# An antibody Fv against an Imm33 domain, change by change

A tyrosine on one of the target's strands marks this site, with hydrophobic side chains and an acidic loop nearby. The target is an immunity protein Imm33 domain-containing protein from uncultured Capnocytophaga sp.

Target sequence: MTNSICEAFHSAYVPIEENAPVICIGSLSEAPIYGSKITDWDENGEEFSIWYLTFGEEVAEETPEEVLTVTELLQQRPILSDFLHLEADFCFIIEADGSYDVFKDS

Starting Fv: VH: QVKLVQSGAEVKKPGASVKVSCKASGYTIISSYTAWVRQAPGQGLEWIGEIFPLLDVANYAQKFQGRATMTADTSTSTVYMELSSLRSEDTAVYYCARWRFDRRALRVWGQGTTVTVSS VL: DIQMTQSPSSLSASVGDRVTITCQASQDISKHLNWYQQKPGKAPKLLIYYASTLDSGVPSRFSGSGSGTDYTFTISSLQPEDIATYYCQQTDKRPYTFGGGTKVEIK

Co-folded model of the target and the binder:
């Protein structure tokens, strides 16, 4: 299974569950959207990753944050559906006009 | 206002355990890493580990593996760090701090908890 | 573990002097390096993250630079309130280790 973002930027397609948690910082209506993954190991020694999204240009210590499921997030910002399948070492930015970039942050 | 408030000073004997609390206000601890850092008298800062309550994941520096245990109680917005088998060299001020993944830095710190281990 | 070698361990300077502190990492840390200020009896305060980005509200006399393994922290004109110990920290790979600290004093 693939999509145009994964193909264009040479990422494998990573399935994501509808109820997977996503950490969202800022108001979901704001732009730009910056996405990166937290990668870690669970108590069973299995690797996990979780999307960490920031909304808007300025992120302060008091900026609200919430945990949404993938389904809840995509109901509000459907443009993200093409980006959440990127491999863990990819990041993305989506501008207010819908333009975007995808890059590796190692 | 975002802040972290830690439990009070502790005096312990060698071989005992200590459990330090770190209560957060102004944000939710579930979606953030909380780090623990200590500082022995006259010494530098030493990273102990961190906990990510959303997935109940903790990471420890190798030196503390097996002796340090970090837990969280999201209902009280409190993170705990327990250090067992105390030795005199564990005498230090213990800090909790909020890890900001977007900055990869410790911006908000607790006031510190002095732990003294003496016979 | 990534070792952070910070130098000098202490320095004395006059008000208005330029102060430079360095940190060397045992491997490339991709600019994942922070600078903290700590005054006696207080928790550390974040000044700079990602090698060169000032945290909000930090005076512009503080700056950072570097890449790879070599990083520099500068106070362009030392002020009396800058008496403190300064620490670098790498946040590239766990454990997120600190440098040994630099105690800055006024002559």
């Amino acid at each position: 299974m693939t999509n145009s973002i994964c193909e264009a930027f040479h990422s494998a397609y990573v399935p994501i569950e509808e109820n997977a948690p996503v950490i969202c910082i800022g108001s979901l209506s704001e732009a730009p959207i910056y996405g990166s993954k937290i990668t870690d190991w669970d108590e069973n020694g299995e690797e996990f990753s979780i999307w960490y999204l920031t909304f808007g240009e300025e992120v302060a210590e008091e900026t609200p944050e919430e945990v949404l499921t993938v389904t809840e997030l995509l109901q509000q910002r459907p443009i993200l559906s093409d980006f959440l399948h990127l491999e863990a070492d990819f990041c993305f930015i989506i501008e207010a006009d819908g333009s975007y970039d995808v890059f590796k942050d190692s | 206002q975002v802040k972290l408030v830690q439990s009070g000073a502790e005096v312990k004997k060698p071989g005992a355990s200590v459990k330090v609390s770190c209560k957060a206000s102004g944000y939710t601890i579930i979606s953030s890493y909380t780090a623990w850092v200590r500082q022995a008298p006259g010494q530098g800062l030493e990273w102990i580990g961190e906990i990510f309550p959303l997935l109940d994941v903790a990471n420890y520096a190798q030196k503390f593996q097996g002796r340090a245990t970090m837990t969280a109680d999201t209902s009280t917005s409190t993170v705990y760090m327990e250090l067992s088998s105390l030795r005199s060299e564990d005498t230090a001020v213990y800090y909790c701090a909020r890890w900001r993944f977007d900055r990869r830095a410790l911006r908000v710190w607790g006031q510190g908890t002095t732990v003294t281990v003496s016979s | 573990d990534i070792q952070m070698t910070q130098s000098p361990s202490s320095l004395s300077a006059s008000v208005g002097d330029r102060v430079t502190i360095t940190c060397q990492a045992s491997q490339d840390i991709s600019k994942h390096l922070n600078w903290y200020q700590q005054k006696p009896g207080k928790a550390p305060k974040l000044l700079i993250y990602y090698a060169s980005t000032l945290d909000s509200g930090v005076p512009s006399r503080f700056s950072g630079s570097g890449s790879g393994t070599d990083y520099t922290f500068t106070i362009s004109s030392l002020q009396p309130e800058d008496i403190a110990t300064y620490y670098c920290q790498q946040t590239d790979k766990r454990p997120y280790t600190f440098g040994g600290g630099t105690k800055v004093e006024i002559k």

Every binding verdict here comes from scoring a predicted structure, so neither structures nor outcomes are measured. Binder residues are labelled heavy or light, and numbering runs sequentially along each chain rather than following an antibody scheme.

## The rim and the hydrophobic strands

Round 1 combines heavy V108->T with light S30->I. The valine rests against target E61, and the serine grazes target S106. The pair is predicted to be tolerated, with no real gain, so the starting design remains the current lead. The threonine hydrogen-bonds to target E61, while the isoleucine finds no lasting partner.

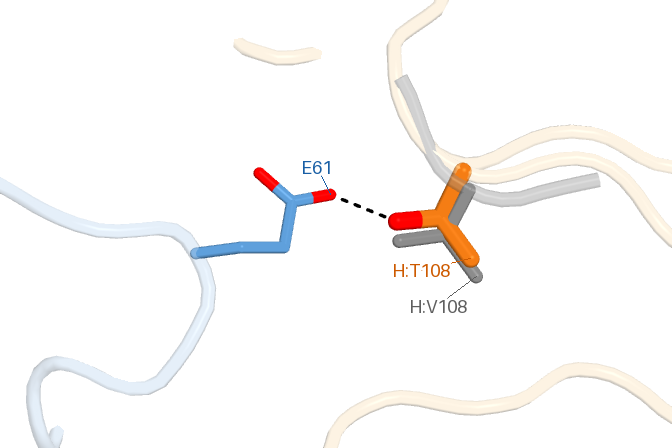
Heavy V108->T beside target E61, with the old side chain gray, the new one orange and target residues blue. Dashes in these pictures mark polar contacts in a single prediction; the text goes by what most predictions agree on, which may be fewer bonds.

Round 2 makes heavy L55->T and F101->Y. The leucine touches target F48, and the phenylalanine lies against target K37, I38 and Y52. This is predicted to be advantageous and becomes the current lead. Both positions keep their packing, and heavy Y101 adds a hydrogen bond to the target K37 backbone. Its hydroxyl may help, though the changes share the credit.

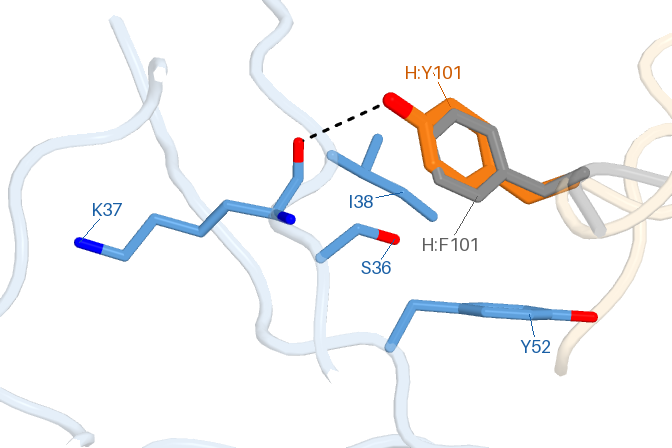
Heavy F101->Y among target S36, K37, I38 and Y52.

Round 3 tries heavy T55->L, where the threonine contacts target F48. The reversal is predicted to be damaging and is dropped. Leucine still reaches target F48, but heavy Y101 loses target K37 and heavy F52 loses target I50. In this background, threonine seems to let other residues seat better.

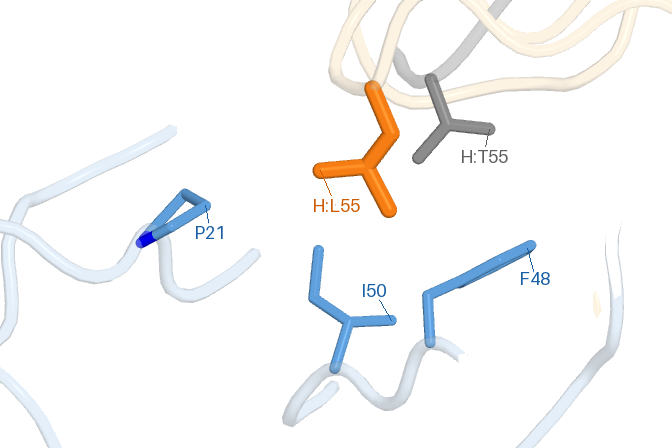
Heavy T55->L near target P21, F48 and I50.

Round 4 pairs heavy Y101->F with D102->K. The tyrosine contacts target K37, I38 and Y52, and the aspartate hydrogen-bonds to target Y52. The result is predicted to be severely damaging. Phenylalanine loses target K37, and lysine only brushes target V59. Either lost hydrogen bond could contribute.

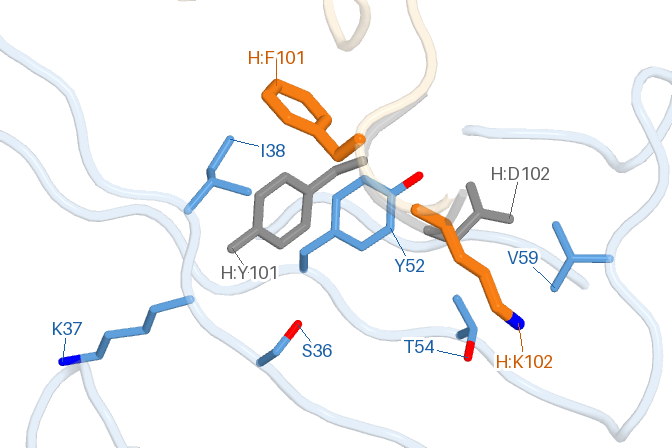
Heavy Y101->F and D102->K with target K37, I38, Y52 and V59.

Round 5 brings heavy L54->N and Y101->H. The leucine sits on target I23, I50 and V67, the tyrosine on target K37, I38 and Y52. Together they are predicted to be highly damaging. No reliable pose emerges, so poorer coverage of the hydrophobic surface is only a plausible explanation.

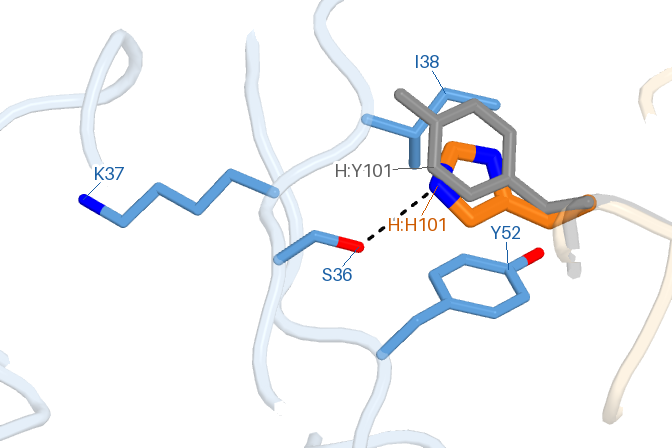
Heavy Y101->H near target S36, K37, I38 and Y52.

## Target D40 and the surface around I23

Round 6 combines heavy T55->L with W99->R. The threonine touches target F48, while the tryptophan has no consistent contact. This combination is predicted to be advantageous and replaces the round 2 design as the current lead. Heavy R99 forms a salt bridge with target D40, and heavy L55 covers target F48 and I50. Since leucine alone fares worse in round 3, the arginine earns the credit, probably by giving an idle position a complementary charge.

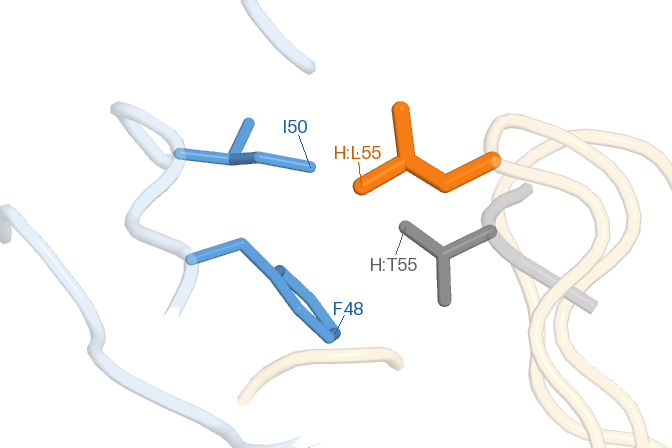
Heavy T55->L against target F48 and I50.

Round 7 tests heavy S31->Y. The serine nestles against target I23 and hydrogen-bonds to target E65. The change is predicted to be very damaging. Tyrosine leans on target E65 and V67 without that bond, and heavy L54 loses target P21 and V67. The ring probably crowds the leucine out.

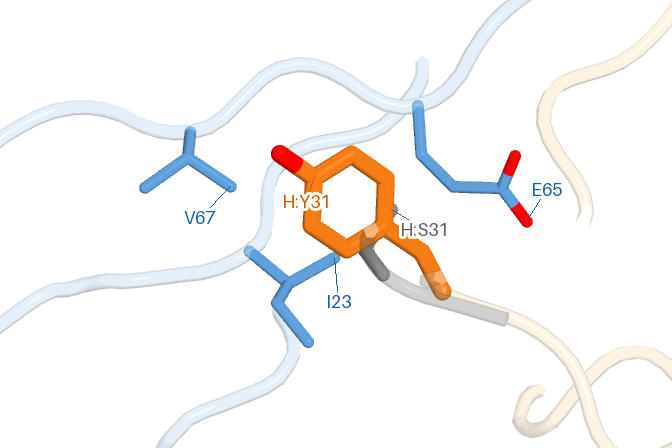
Heavy S31->Y with target I23, E65 and V67.

In round 8, heavy F52->W enlarges a ring that rests on target F48 and I50. It is predicted to be strongly damaging. Tryptophan keeps both contacts and adds target I23, but heavy Y101 loses that same residue and its bond to the target I38 backbone. The heavy R99 salt bridge also goes. Extra bulk apparently gains local contact at the expense of CDR-H3.

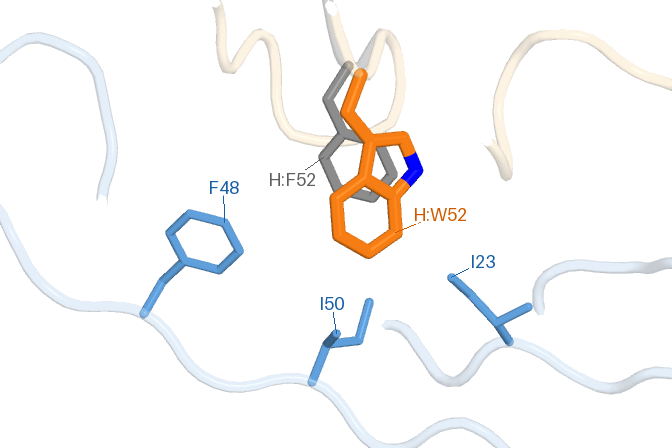
Heavy F52->W against target I23, F48 and I50.

Round 9 makes heavy S31->G and R99->I, replacing the serine at target I23 and E65 and the arginine at target D40. The pair is predicted to be severely damaging. The complex cannot be placed with confidence, though neither replacement could supply the old side chain's polar interaction.

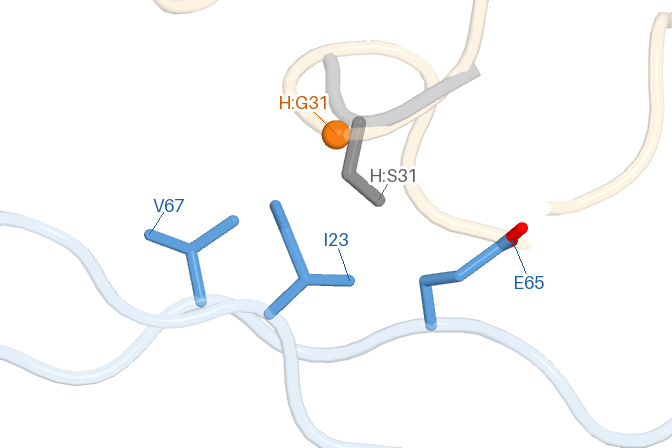
Heavy S31->G near target I23, E65 and V67.

## The acidic loop and target Y52

Round 10 introduces heavy R98->Y. The arginine forms salt bridges with target E61 and E65 and bonds to the E61 backbone. Replacing it is predicted to be advantageous, and this becomes the current lead. The tyrosine has no stable target contact, but heavy R103 now pairs with target E61. CDR-H3 may settle more favorably, although the contacts alone do not explain the gain.

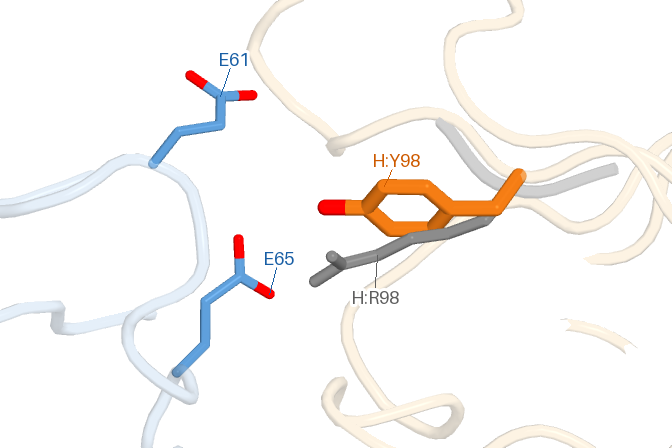
Heavy R98->Y with target E61 and E65.

Round 11 joins heavy R107->Y with light R94->S. The heavy arginine lies against target E61, and the light one makes a salt bridge with target D40. These changes are predicted to be very damaging, and the pose is uncertain. Removing positive charge opposite acidic residues is a likely cause, but neither change is tested alone.

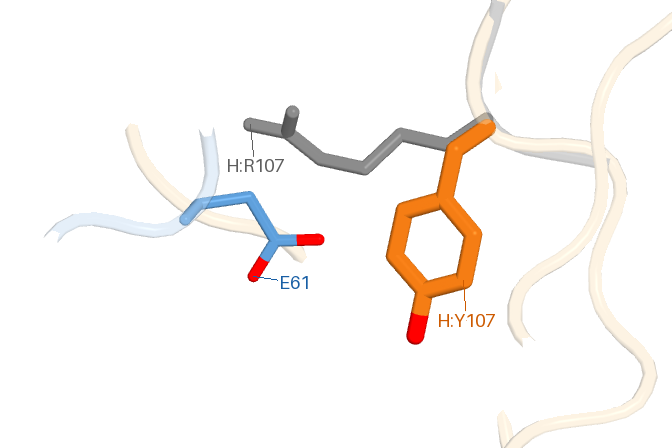
Heavy R107->Y near target E61, with the variant laid onto the earlier design's pose.

Round 12 makes heavy R100->E and Y101->T. The arginine hydrogen-bonds to target Y52. The tyrosine by now touches target I23, I38, F48, I50 and Y52 and bonds to the backbones of I38 and I50. The outcome is predicted to be highly damaging, with no dependable pose. Losing the ring and adding an acid near an acidic surface could both hurt.

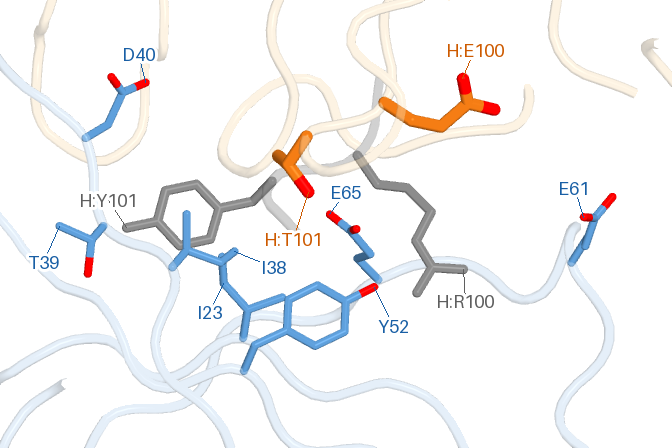
Heavy R100->E and Y101->T among target I23, I38, D40, Y52, E61 and E65.

## Across the heavy-chain loops

Round 13 tries heavy S31->R at the serine contacting target I23 and E65. It is predicted to be severely damaging, and no trustworthy pose results. Taken with the tyrosine result, this suggests that fit and the serine's hydrogen bond matter more here than complementary charge.

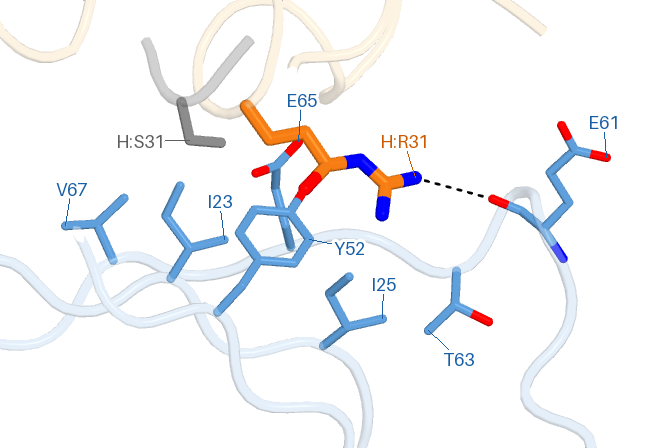
Heavy S31->R with surrounding target residues, including I23, E61, E65 and V67.

Round 14 combines heavy L54->R and R99->Y. The leucine covers target P21, I23 and V67, while the arginine pairs with target D40. The combination is predicted to be strongly damaging. Its pose is unresolved, but it presumably puts charge on a nonpolar patch while giving up a salt bridge.

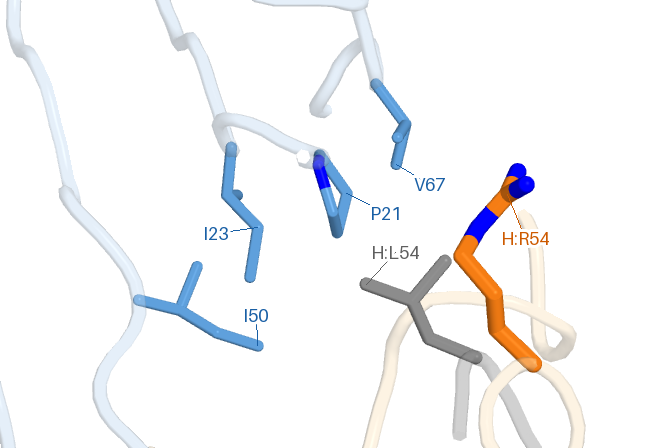
Heavy L54->R near target P21, I23, I50 and V67, with the variant laid onto the earlier design's pose.

Round 15 brings heavy T28->R and R100->M. The threonine bonds to the target E65 backbone, and the arginine to target Y52. This is predicted to be very damaging. Heavy R28 gains a salt bridge with target E66, but the pose shifts, methionine merely skims target E65, and heavy S31 loses its usual partners. The new ion pair apparently cannot compensate.

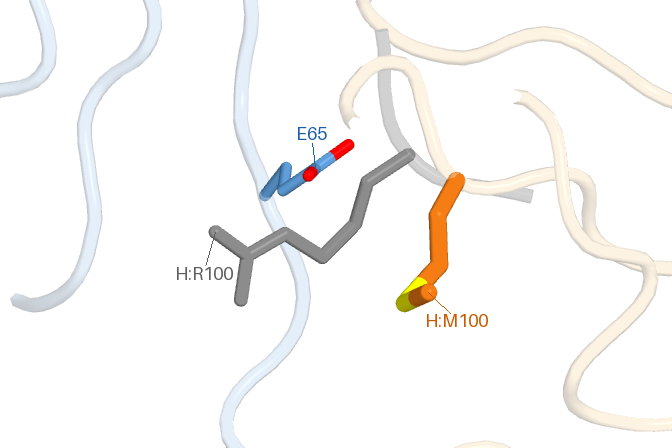
Heavy R100->M near target E65, with the old binder laid onto the new pose.

Round 16 pairs heavy Y33->G with D56->E. The tyrosine hydrogen-bonds to target D40, and the aspartate hardly reaches target E43. The pair is predicted to be damaging. Neither new residue holds a contact, the binder shifts, and heavy F52 leaves target F48. Losing the tyrosine is the likelier cause, though it is not isolated.

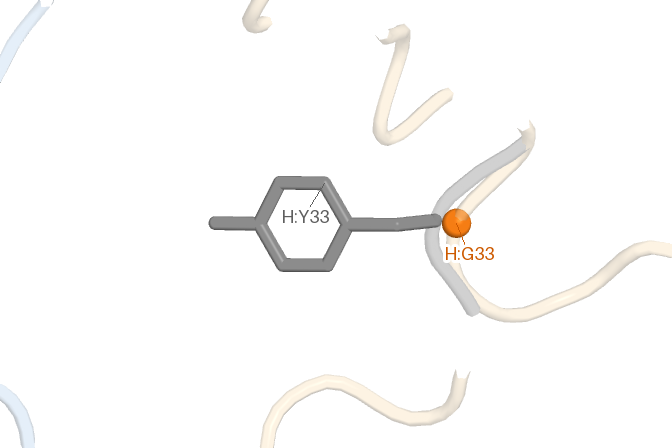
Heavy Y33->G with the old binder laid onto the new pose and no target residue close enough to draw.

Round 17 tests heavy R100->V, replacing the arginine that packs against and bonds to target Y52. On its own, this is predicted to be severely damaging. Valine makes no lasting contact, heavy R99 loses target D40, and heavy Y101 loses target I23 and its bond to I38. Heavy R100 therefore seems to help position its neighbors.

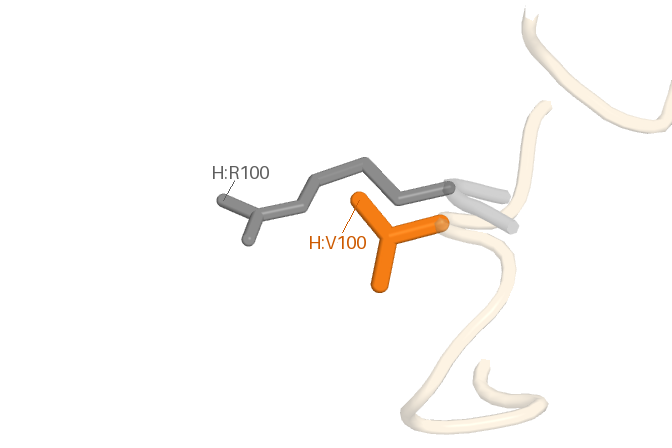
Heavy R100->V with the old binder laid onto the new pose and no target residue within drawing range.

## The whole interface

The best design is the round 10 lead, which is predicted to bind far better than the start and has a confidently modelled interface. It carries heavy R98->Y, W99->R and F101->Y, with heavy position 55 back at leucine.

Final Fv: VH: QVKLVQSGAEVKKPGASVKVSCKASGYTIISSYTAWVRQAPGQGLEWIGEIFPLLDVANYAQKFQGRATMTADTSTSTVYMELSSLRSEDTAVYYCAYRRYDRRALRVWGQGTTVTVSS VL: DIQMTQSPSSLSASVGDRVTITCQASQDISKHLNWYQQKPGKAPKLLIYYASTLDSGVPSRFSGSGSGTDYTFTISSLQPEDIATYYCQQTDKRPYTFGGGTKVEIK

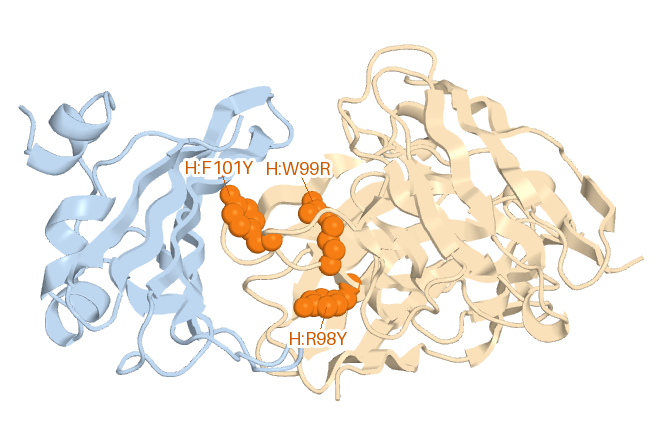
The final complex, with the target pale blue, the binder pale orange and side chains that differ from the start as orange spheres.

The predictions favor a hydrophobic center with well-placed polar partners around it. Heavy Y101 supplies both ring packing and backbone hydrogen bonds, while heavy F52, L54 and L55 cover the patch formed by target P21, I23, F48, I50 and V67. Threonine also suits heavy position 55, at least in an earlier background.

Around that center, they favor arginines at heavy 99 and light 94 for target D40, at heavy 100 for target Y52, and at heavy 103 and 107 near target E61. A small hydroxyl side chain suits heavy 31 opposite target E65, and tyrosine suits heavy 33 at target D40. Several of these preferences rest only on modelled contacts or paired changes.

The predictions argue against bulk at heavy 31, a larger ring at heavy 52, polar residues at heavy 54, and replacing heavy R100. They also discourage adding positive charge just because the target is acidic: arginine is favored at heavy 99, but loses to serine at heavy 31 and to tyrosine at heavy 98.